Design review of a nanobody against an iron ABC transporter

The target, an iron ABC transporter or one domain of it: MINVKNLSFSIGTRPLFDSLSFSVPEGQVCAVLGANGRGKTTLLRLILGLDACQQGEIELAADAAFVPQLAESPFSYDVATMVSMGRVRRLPWYAVPGKKDREIVAECLAWLGLSMLAEQPFNRLSGGEKQRVMIARALACEPRILLLDEPTSALDLHNQDNVLSVLKTLAAERGMTILFTSHSPQHALHVADYALMLWPGSGAEFGQVPQAITEERLQRLYQIPIALTDVVREARAVRGVVPLFR

The starting nanobody, 126 residues long: QVQLVESGGGLVQAGGSLRLSCAVSGRISSASPMGWFRQAPGKEREFVATIFSLLGIRLYADSVKGRFTISRDTAKNMVFLQMNSLKIEDTALYYCAVENLYSGPFGGLVPGDAYWGQGTQVTVSS

The predicted pose of the binder on its target:
Amino acid sequence: MINVKNLSFSIGTRPLFDSLSFSVPEGQVCAVLGANGRGKTTLLRLILGLDACQQGEIELAADAAFVPQLAESPFSYDVATMVSMGRVRRLPWYAVPGKKDREIVAECLAWLGLSMLAEQPFNRLSGGEKQRVMIARALACEPRILLLDEPTSALDLHNQDNVLSVLKTLAAERGMTILFTSHSPQHALHVADYALMLWPGSGAEFGQVPQAITEERLQRLYQIPIALTDVVREARAVRGVVPLFR
Amino acid sequence: QVQLVESGGGLVQAGGSLRLSCAVSGRISSASPMGWFRQAPGKEREFVATIFSLLGIRLYADSVKGRFTISRDTAKNMVFLQMNSLKIEDTALYYCAVENLYSGPFGGLVPGDAYWGQGTQVTVSS
């Protein structure tokens, strides 16, 4: 569904990717792991075609939608307007959203539990509500591929759980192909089928979860010792990621 | 390269009307939303109105609904604010703004940088 072949890209003289190859099958979830500043957002921009590849090829087998990292806007859009932005690609350049588009927006809002907030200003929402609105906007594009940039990074644990649950549901029940960036190996263990690990420098490695996520690889990735431990509660086994801070 | 120039401000009696104009020069998508904001002395800048022609949407602050009307001439790269039934509380420096949105191949728009004018003063007297 997502195919990246021999991607190389530099900002100035700083190489970010050197012959990077990986593929994400249909309906699968890939987590892109790496330290802040490594190039996770740049990779998403290249996949989306917002920046041109310098070398290599990127192929998407279906329409993609993007959930960017949240940013401040001086404009006071309401929630319905924010989600309606997702309909723009489905319209001829001369048209505005009509009845069908409003129905799709309403369905996306309802699915994410936002119907009662539709007329509220986006900027007044909690971070968790804002993130759900951004996902609803992406879903209004009616995509088969969903790309998310740090979808949990500004959220408390409760809202992180909600977002991760949404991603699992989109993949399992709607067959969505998902690629998301994160600095949390715990989130990758929880929802991802594959991990793309962006090493310091310009190298990377792609593999299946949970096998790809090892203590040695996590230490290489984040440059601190990290322990993996299994926790069992009420017939659930959860693998915990424990950074060993000095 | 993007410049916004507001005009049409001035002194007006309460209950009167003014029409503000904003001319946009430089490279900006006709799909980008444009809006008006205002700042009274000692207060923070506040939202007044937005026109998002691509979505067929006009939004207004509660304090101006029914009194102000935003419109846009896309061919001339202009946006207008018709202000009726002006109140002393409407006294402020009025700014025009445009938000640079991306509509890329993924079909979503990303809120981003905004471009601002220098403002035009509106003073409402009793």

Numbering is sequential along each chain, with no antibody scheme. At the site, the binder's framework and loops CDR2 and CDR3 met the target's Ser73 to Tyr77 loop. CDR2 also lay along the target helix carrying Thr81, Met85 and Val88, while CDR3 reached target Leu48, Phe66 and Arg89. All structures were modelled, and every effect on binding was predicted from them rather than measured.

The first mutant put arginine in place of Leu54 in CDR2 and scored above the starting design. Leucine had touched only target Val88. Arginine kept that contact, reached target Trp93 and hydrogen-bonded to the backbone of Pro92 and Ala95. Its long stem and hydrogen-donating tip probably suited the loop's exposed carbonyls. This became the running best.

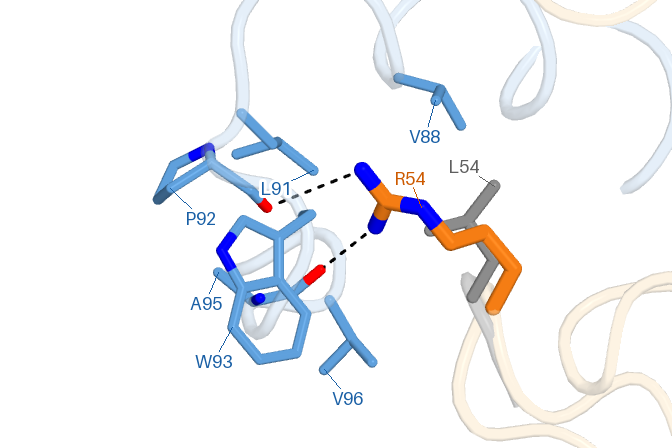
Arginine in place of Leu54 near target Val88, Pro92, Trp93 and Ala95, with the old side chain gray, the new one orange and target residues blue. In every panel, a dashed line is a polar contact in that particular model; the description keeps to bonds found in a majority of the models.

With alanine in place of Val98, threonine in place of Gly107 and proline in place of Val110, all in CDR3, predicted binding was greatly reduced. None of these positions had a firm target contact before or after. Elsewhere, binder Phe52 lost target Tyr77, and binder Leu55 and Leu109 lost target Met85, suggesting that an altered loop shape had unsettled its neighbours.

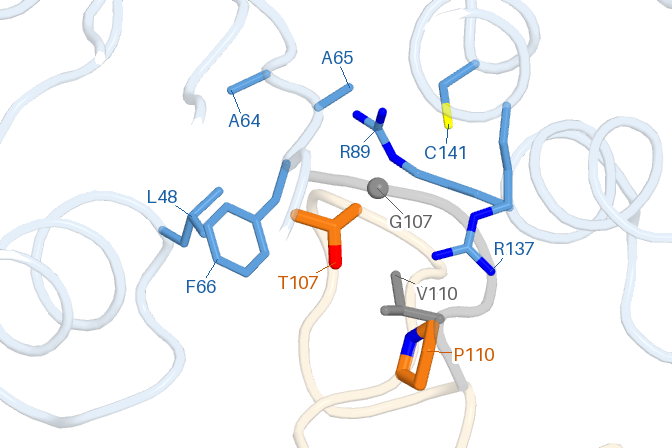
Threonine in place of Gly107 and proline in place of Val110, with target Phe66, Arg89 and Cys141.

A mutant with tryptophan in place of Glu99, tyrosine in place of Gly107 and tryptophan in place of Val110 scored far below the running best. It could not be placed reliably on the target. Glu99 had hydrogen-bonded to target Ser73 and Tyr77, so removing its carboxylate or crowding CDR3 with rings could have been responsible.

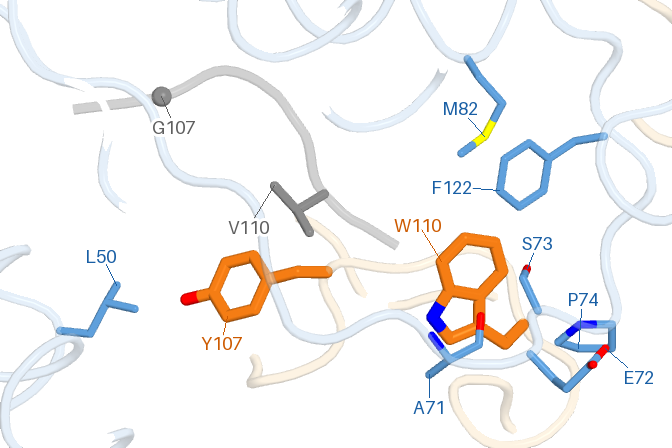
Tryptophan in place of Val110 and tyrosine in place of Gly107, laid onto the earlier pose near target Leu50, Ser73 and Pro74.

Proline in place of Thr50, serine in place of Ile57 and isoleucine in place of Phe106 together reduced predicted binding sharply. Binder position 50 traded target Phe75 for Tyr77, and Ser57 added a hydrogen bond to target Thr81. Ile106 kept target Leu60 and Ala64 but lost Leu48 and a backbone bond to Arg89. New bonds from binder Ser103 and Gly104 to that arginine apparently did not compensate.

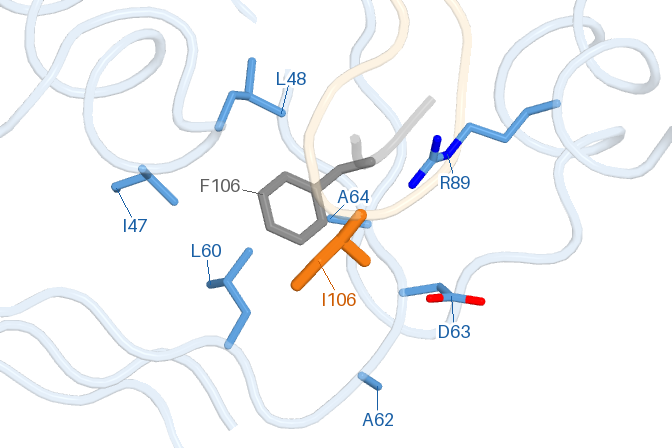
Isoleucine in place of Phe106, with target Leu48, Leu60, Ala64 and Arg89.

Next came isoleucine in place of Phe52, asparagine in place of Phe106 and valine in place of Ala114, and predicted binding improved. Ile52 kept target Tyr77 but lost Met85, while Val114 settled against target Pro74. Where Phe106 had made mostly nonpolar contacts, Asn106 hydrogen-bonded to the backbone of target Ile47 and paired its own backbone with Leu48 and Ala64. Binder Ser103 also gained a bond to target Arg89. A small amide plausibly suited this exposed backbone, though no swap was isolated. All three were carried forward.

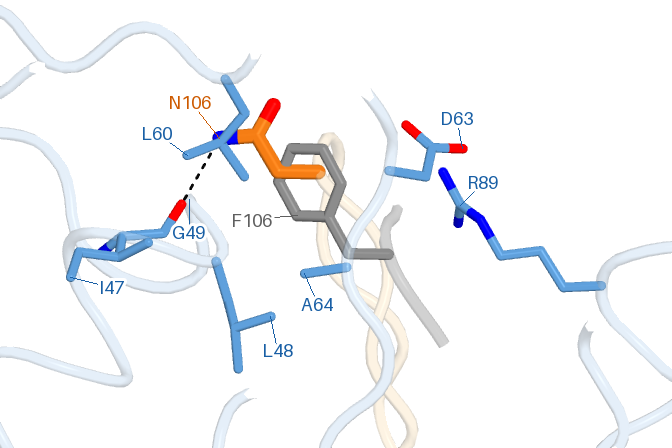
Asparagine in place of Phe106, with target Ile47, Leu48 and Ala64.

Glutamate in place of Ser103 left predicted binding essentially unchanged. The serine's hydrogen bond to target Arg89 disappeared, and glutamate only grazed that residue despite its opposite charge. The bond therefore seemed dispensable, and the running best stayed as it was.

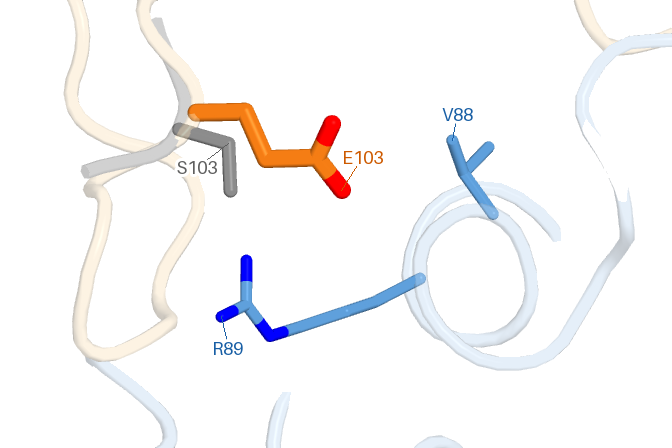
Glutamate in place of Ser103, beside target Val88 and Arg89.

Leucine in place of Arg54, serine in place of Gly104 and phenylalanine in place of Asn106 scored far below the running best. Leu54 could not make arginine's bonds to the target backbone, and Phe106 lost those to target Ile47 and Leu48. Ser104 bonded to target Leu48, but binder residues 103 to 105 all let go of target Arg89. Added nonpolar contact seemed a poor exchange for these bonds.

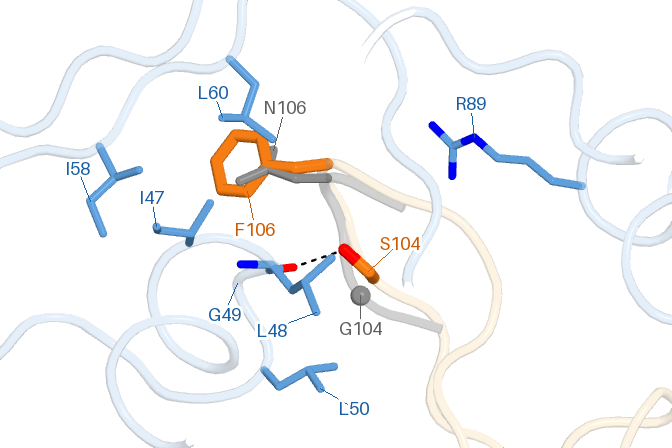
Phenylalanine in place of Asn106 and serine in place of Gly104, with target Ile47, Leu48, Leu60 and Arg89.

Predicted binding was reduced by glutamine in place of Glu99, serine in place of Asn106 and isoleucine in place of Leu109. Gln99 still bonded to target Ser73 but not Tyr77. The shorter Ser106 kept its backbone pairing with target Ala64 but lost Ile47 and Leu48. Ile109 retained leucine's contacts, making the polar swaps the likelier causes.

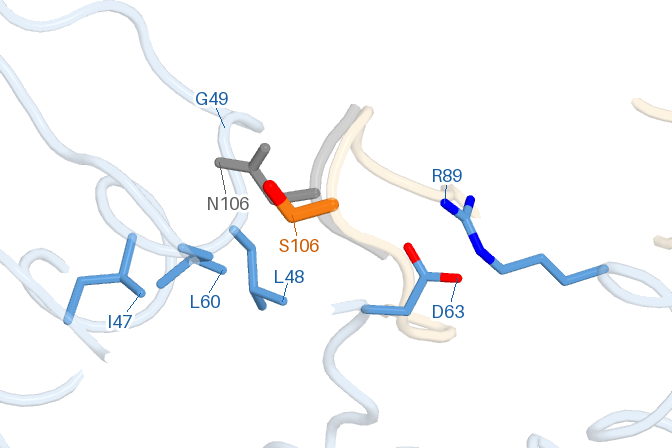
Serine in place of Asn106, with target Ile47, Leu48 and Leu60.

On its own, threonine in place of Leu109 scored below the running best. Leucine had rested against target Met85 and Arg137, whereas threonine held no lasting contact. It was probably too short and polar to fill that space.

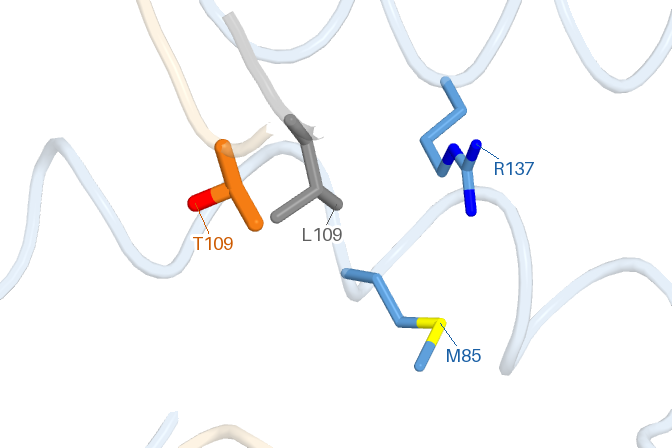
Threonine in place of Leu109, with target Met85 and Arg137.

Another single swap, glutamine in place of Gly104, greatly reduced predicted binding. Glutamine touched target Leu48 and Leu50, but the bonds from binder residues 103 to 105 to target Arg89 vanished, as they had in the mutant containing Ser104. This turn probably needed glycine's small size or backbone freedom to face the arginine.

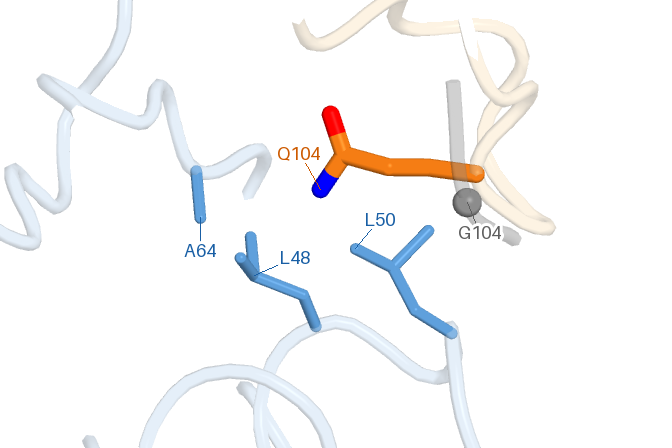
Glutamine in place of Gly104, with target Leu48, Leu50 and Ala64.

The mutant carrying glutamate in place of Pro105, phenylalanine in place of Gly107 and tyrosine in place of Pro111 scored far below the running best. Glu105 kept the backbone bond to target Arg89 but lost Gly49, and Tyr111 lost target Pro68. Phe107 gained contact with target Leu48, Ala64 and Arg89, yet neighbouring Asn106 lost its bonds to target Ile47 and Leu48. The prolines and glycine may have been holding the loop in shape.

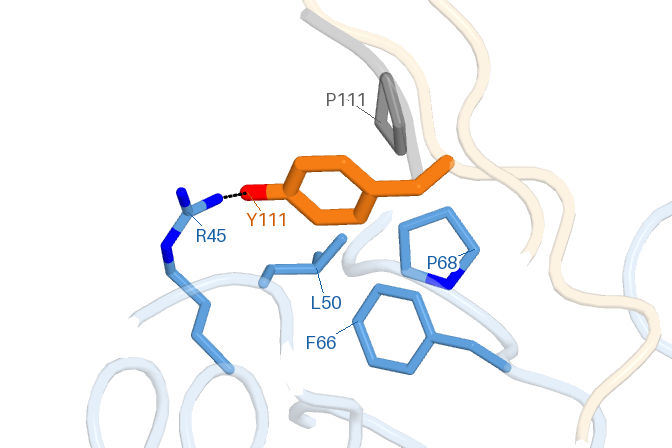
Tyrosine in place of Pro111, with target Phe66 and Pro68.

Isoleucine in place of Pro33 in CDR1, with phenylalanine in place of Arg54 and glutamine in place of Leu55, reduced predicted binding severely. No dependable pose emerged, so the cause remained uncertain. Pro33 had lain against target Phe75 and Tyr77, Arg54 had bonded to the target backbone, and Leu55 had covered target Ser84, Met85 and Pro97.

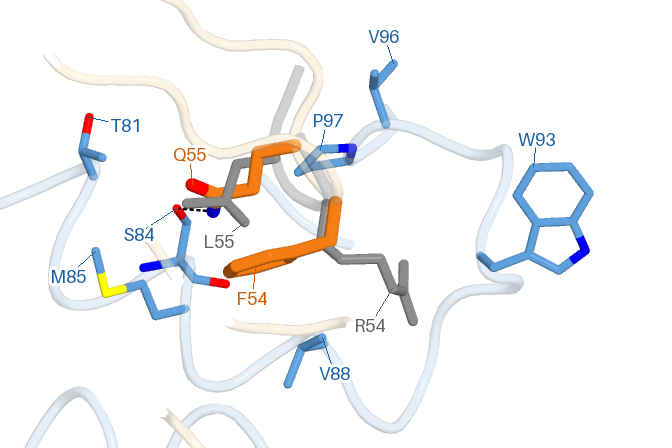
Phenylalanine in place of Arg54 and glutamine in place of Leu55, with target Met85, Val88, Trp93 and Pro97.

Leucine in place of Thr50, glutamate in place of Ser103 and glutamate in place of Asp113 scored above the running best. The binder's new Leu50 touched target Tyr77 as well as Phe75, while binder Leu55 and Leu59 gained target Val88 and Thr81, respectively. Glu103 had made no difference alone, and position 113 had no stable contact either way. Fuller nonpolar cover of the aromatic pair was thus the likeliest explanation, though it was not tested separately. This mutant became the running best.

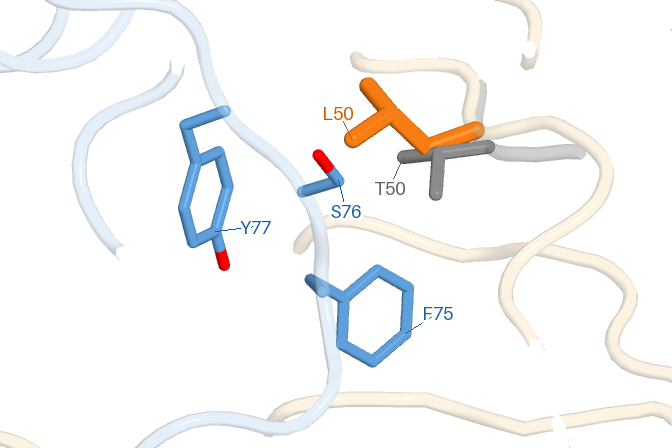
Leucine in place of Thr50, with target Phe75, Ser76 and Tyr77.

Predicted binding stayed about the same with phenylalanine in place of Val110. The ring kept valine's contacts with target Leu50 and Phe66 and added Arg45 and Leu48. The contacts did not explain why this brought no gain, and valine was retained.

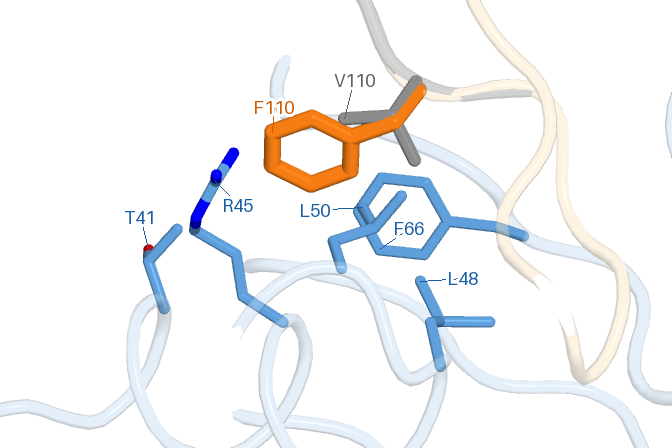
Phenylalanine in place of Val110, with target Arg45, Leu48, Leu50 and Phe66.

Asparagine in place of Pro33, glycine in place of Glu99 and isoleucine in place of Asn106 scored far below the running best. The model found no convincing placement. The swaps removed side chains that had engaged target Phe75, Ser73, Tyr77 and the Ile47 backbone, perhaps weakening both ends of the site at once.

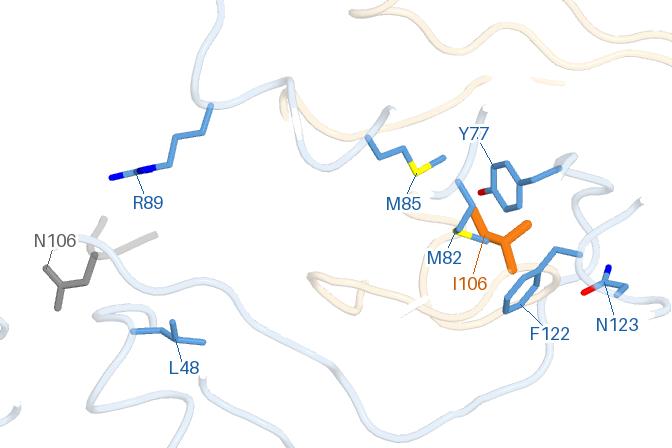
Isoleucine in place of Asn106, laid onto the earlier pose near target Leu48, Met85 and Arg89.

Lysine in place of Leu101 scored level with the running best and was not kept. Leucine had only brushed target Met85. Lysine brought a positive charge close to target Arg137, while binder Glu99 gained contact with target Tyr77. Any repulsion was apparently small or offset.

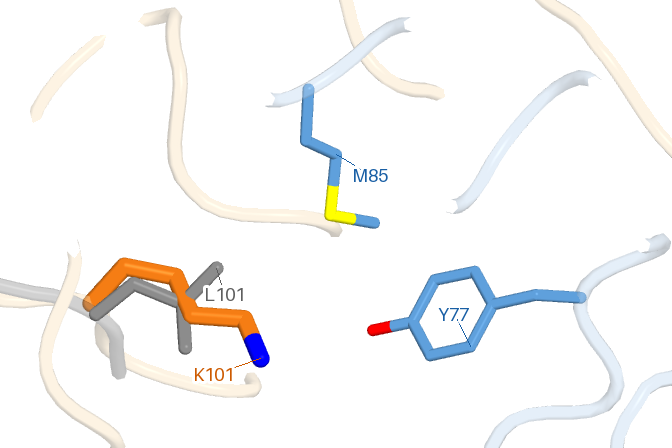
Lysine in place of Leu101, with target Tyr77 and Met85.

The best design overall was the mutant that introduced the binder's Leu50, Glu103 and Glu113, on top of Ile52, Arg54, Asn106 and Val114. It scored far above the start, with a confidently modelled interface.

Its sequence: QVQLVESGGGLVQAGGSLRLSCAVSGRISSASPMGWFRQAPGKEREFVALIISRLGIRLYADSVKGRFTISRDTAKNMVFLQMNSLKIEDTALYYCAVENLYEGPNGGLVPGEVYWGQGTQVTVSS

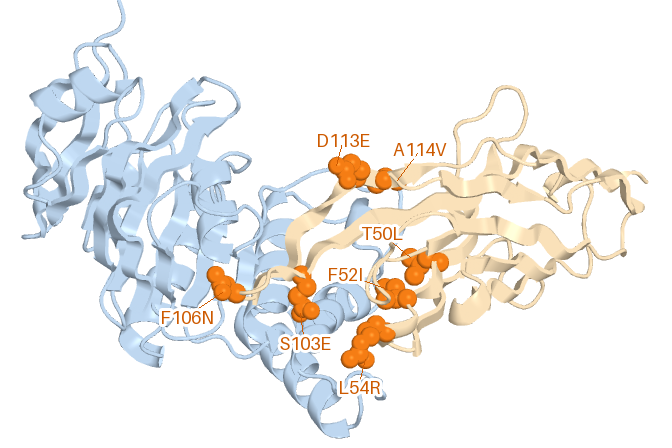
The final complex, with the target pale blue, the binder pale orange and side chains that differ from the start as orange spheres.

The predictions favored nonpolar cover of the target's Pro74, Phe75 and Tyr77, supplied by binder Pro33, Phe37, Leu50, Ile52, Val114 and Trp116, alongside Glu99 bonding to target Ser73 and Tyr77. They also favored aliphatic side chains at binder positions 55 and 109 against target Met85. Exposed target backbone was best met by polar groups: Arg54 at the Leu91 to Ala95 loop, and Asn106 at Ile47. Glycine at binder position 104 appeared to keep CDR3 bonded to target Arg89.

Single swaps gave the firmest support to binder Arg54, Gly104 and Leu109, and showed some latitude at 101, 103 and 110. The predictions argued against a side chain at 104 or a short polar one at 109. Replacing Pro33, Glu99, Asn106 or Gly107 also fared poorly, though only ever in combination with other swaps.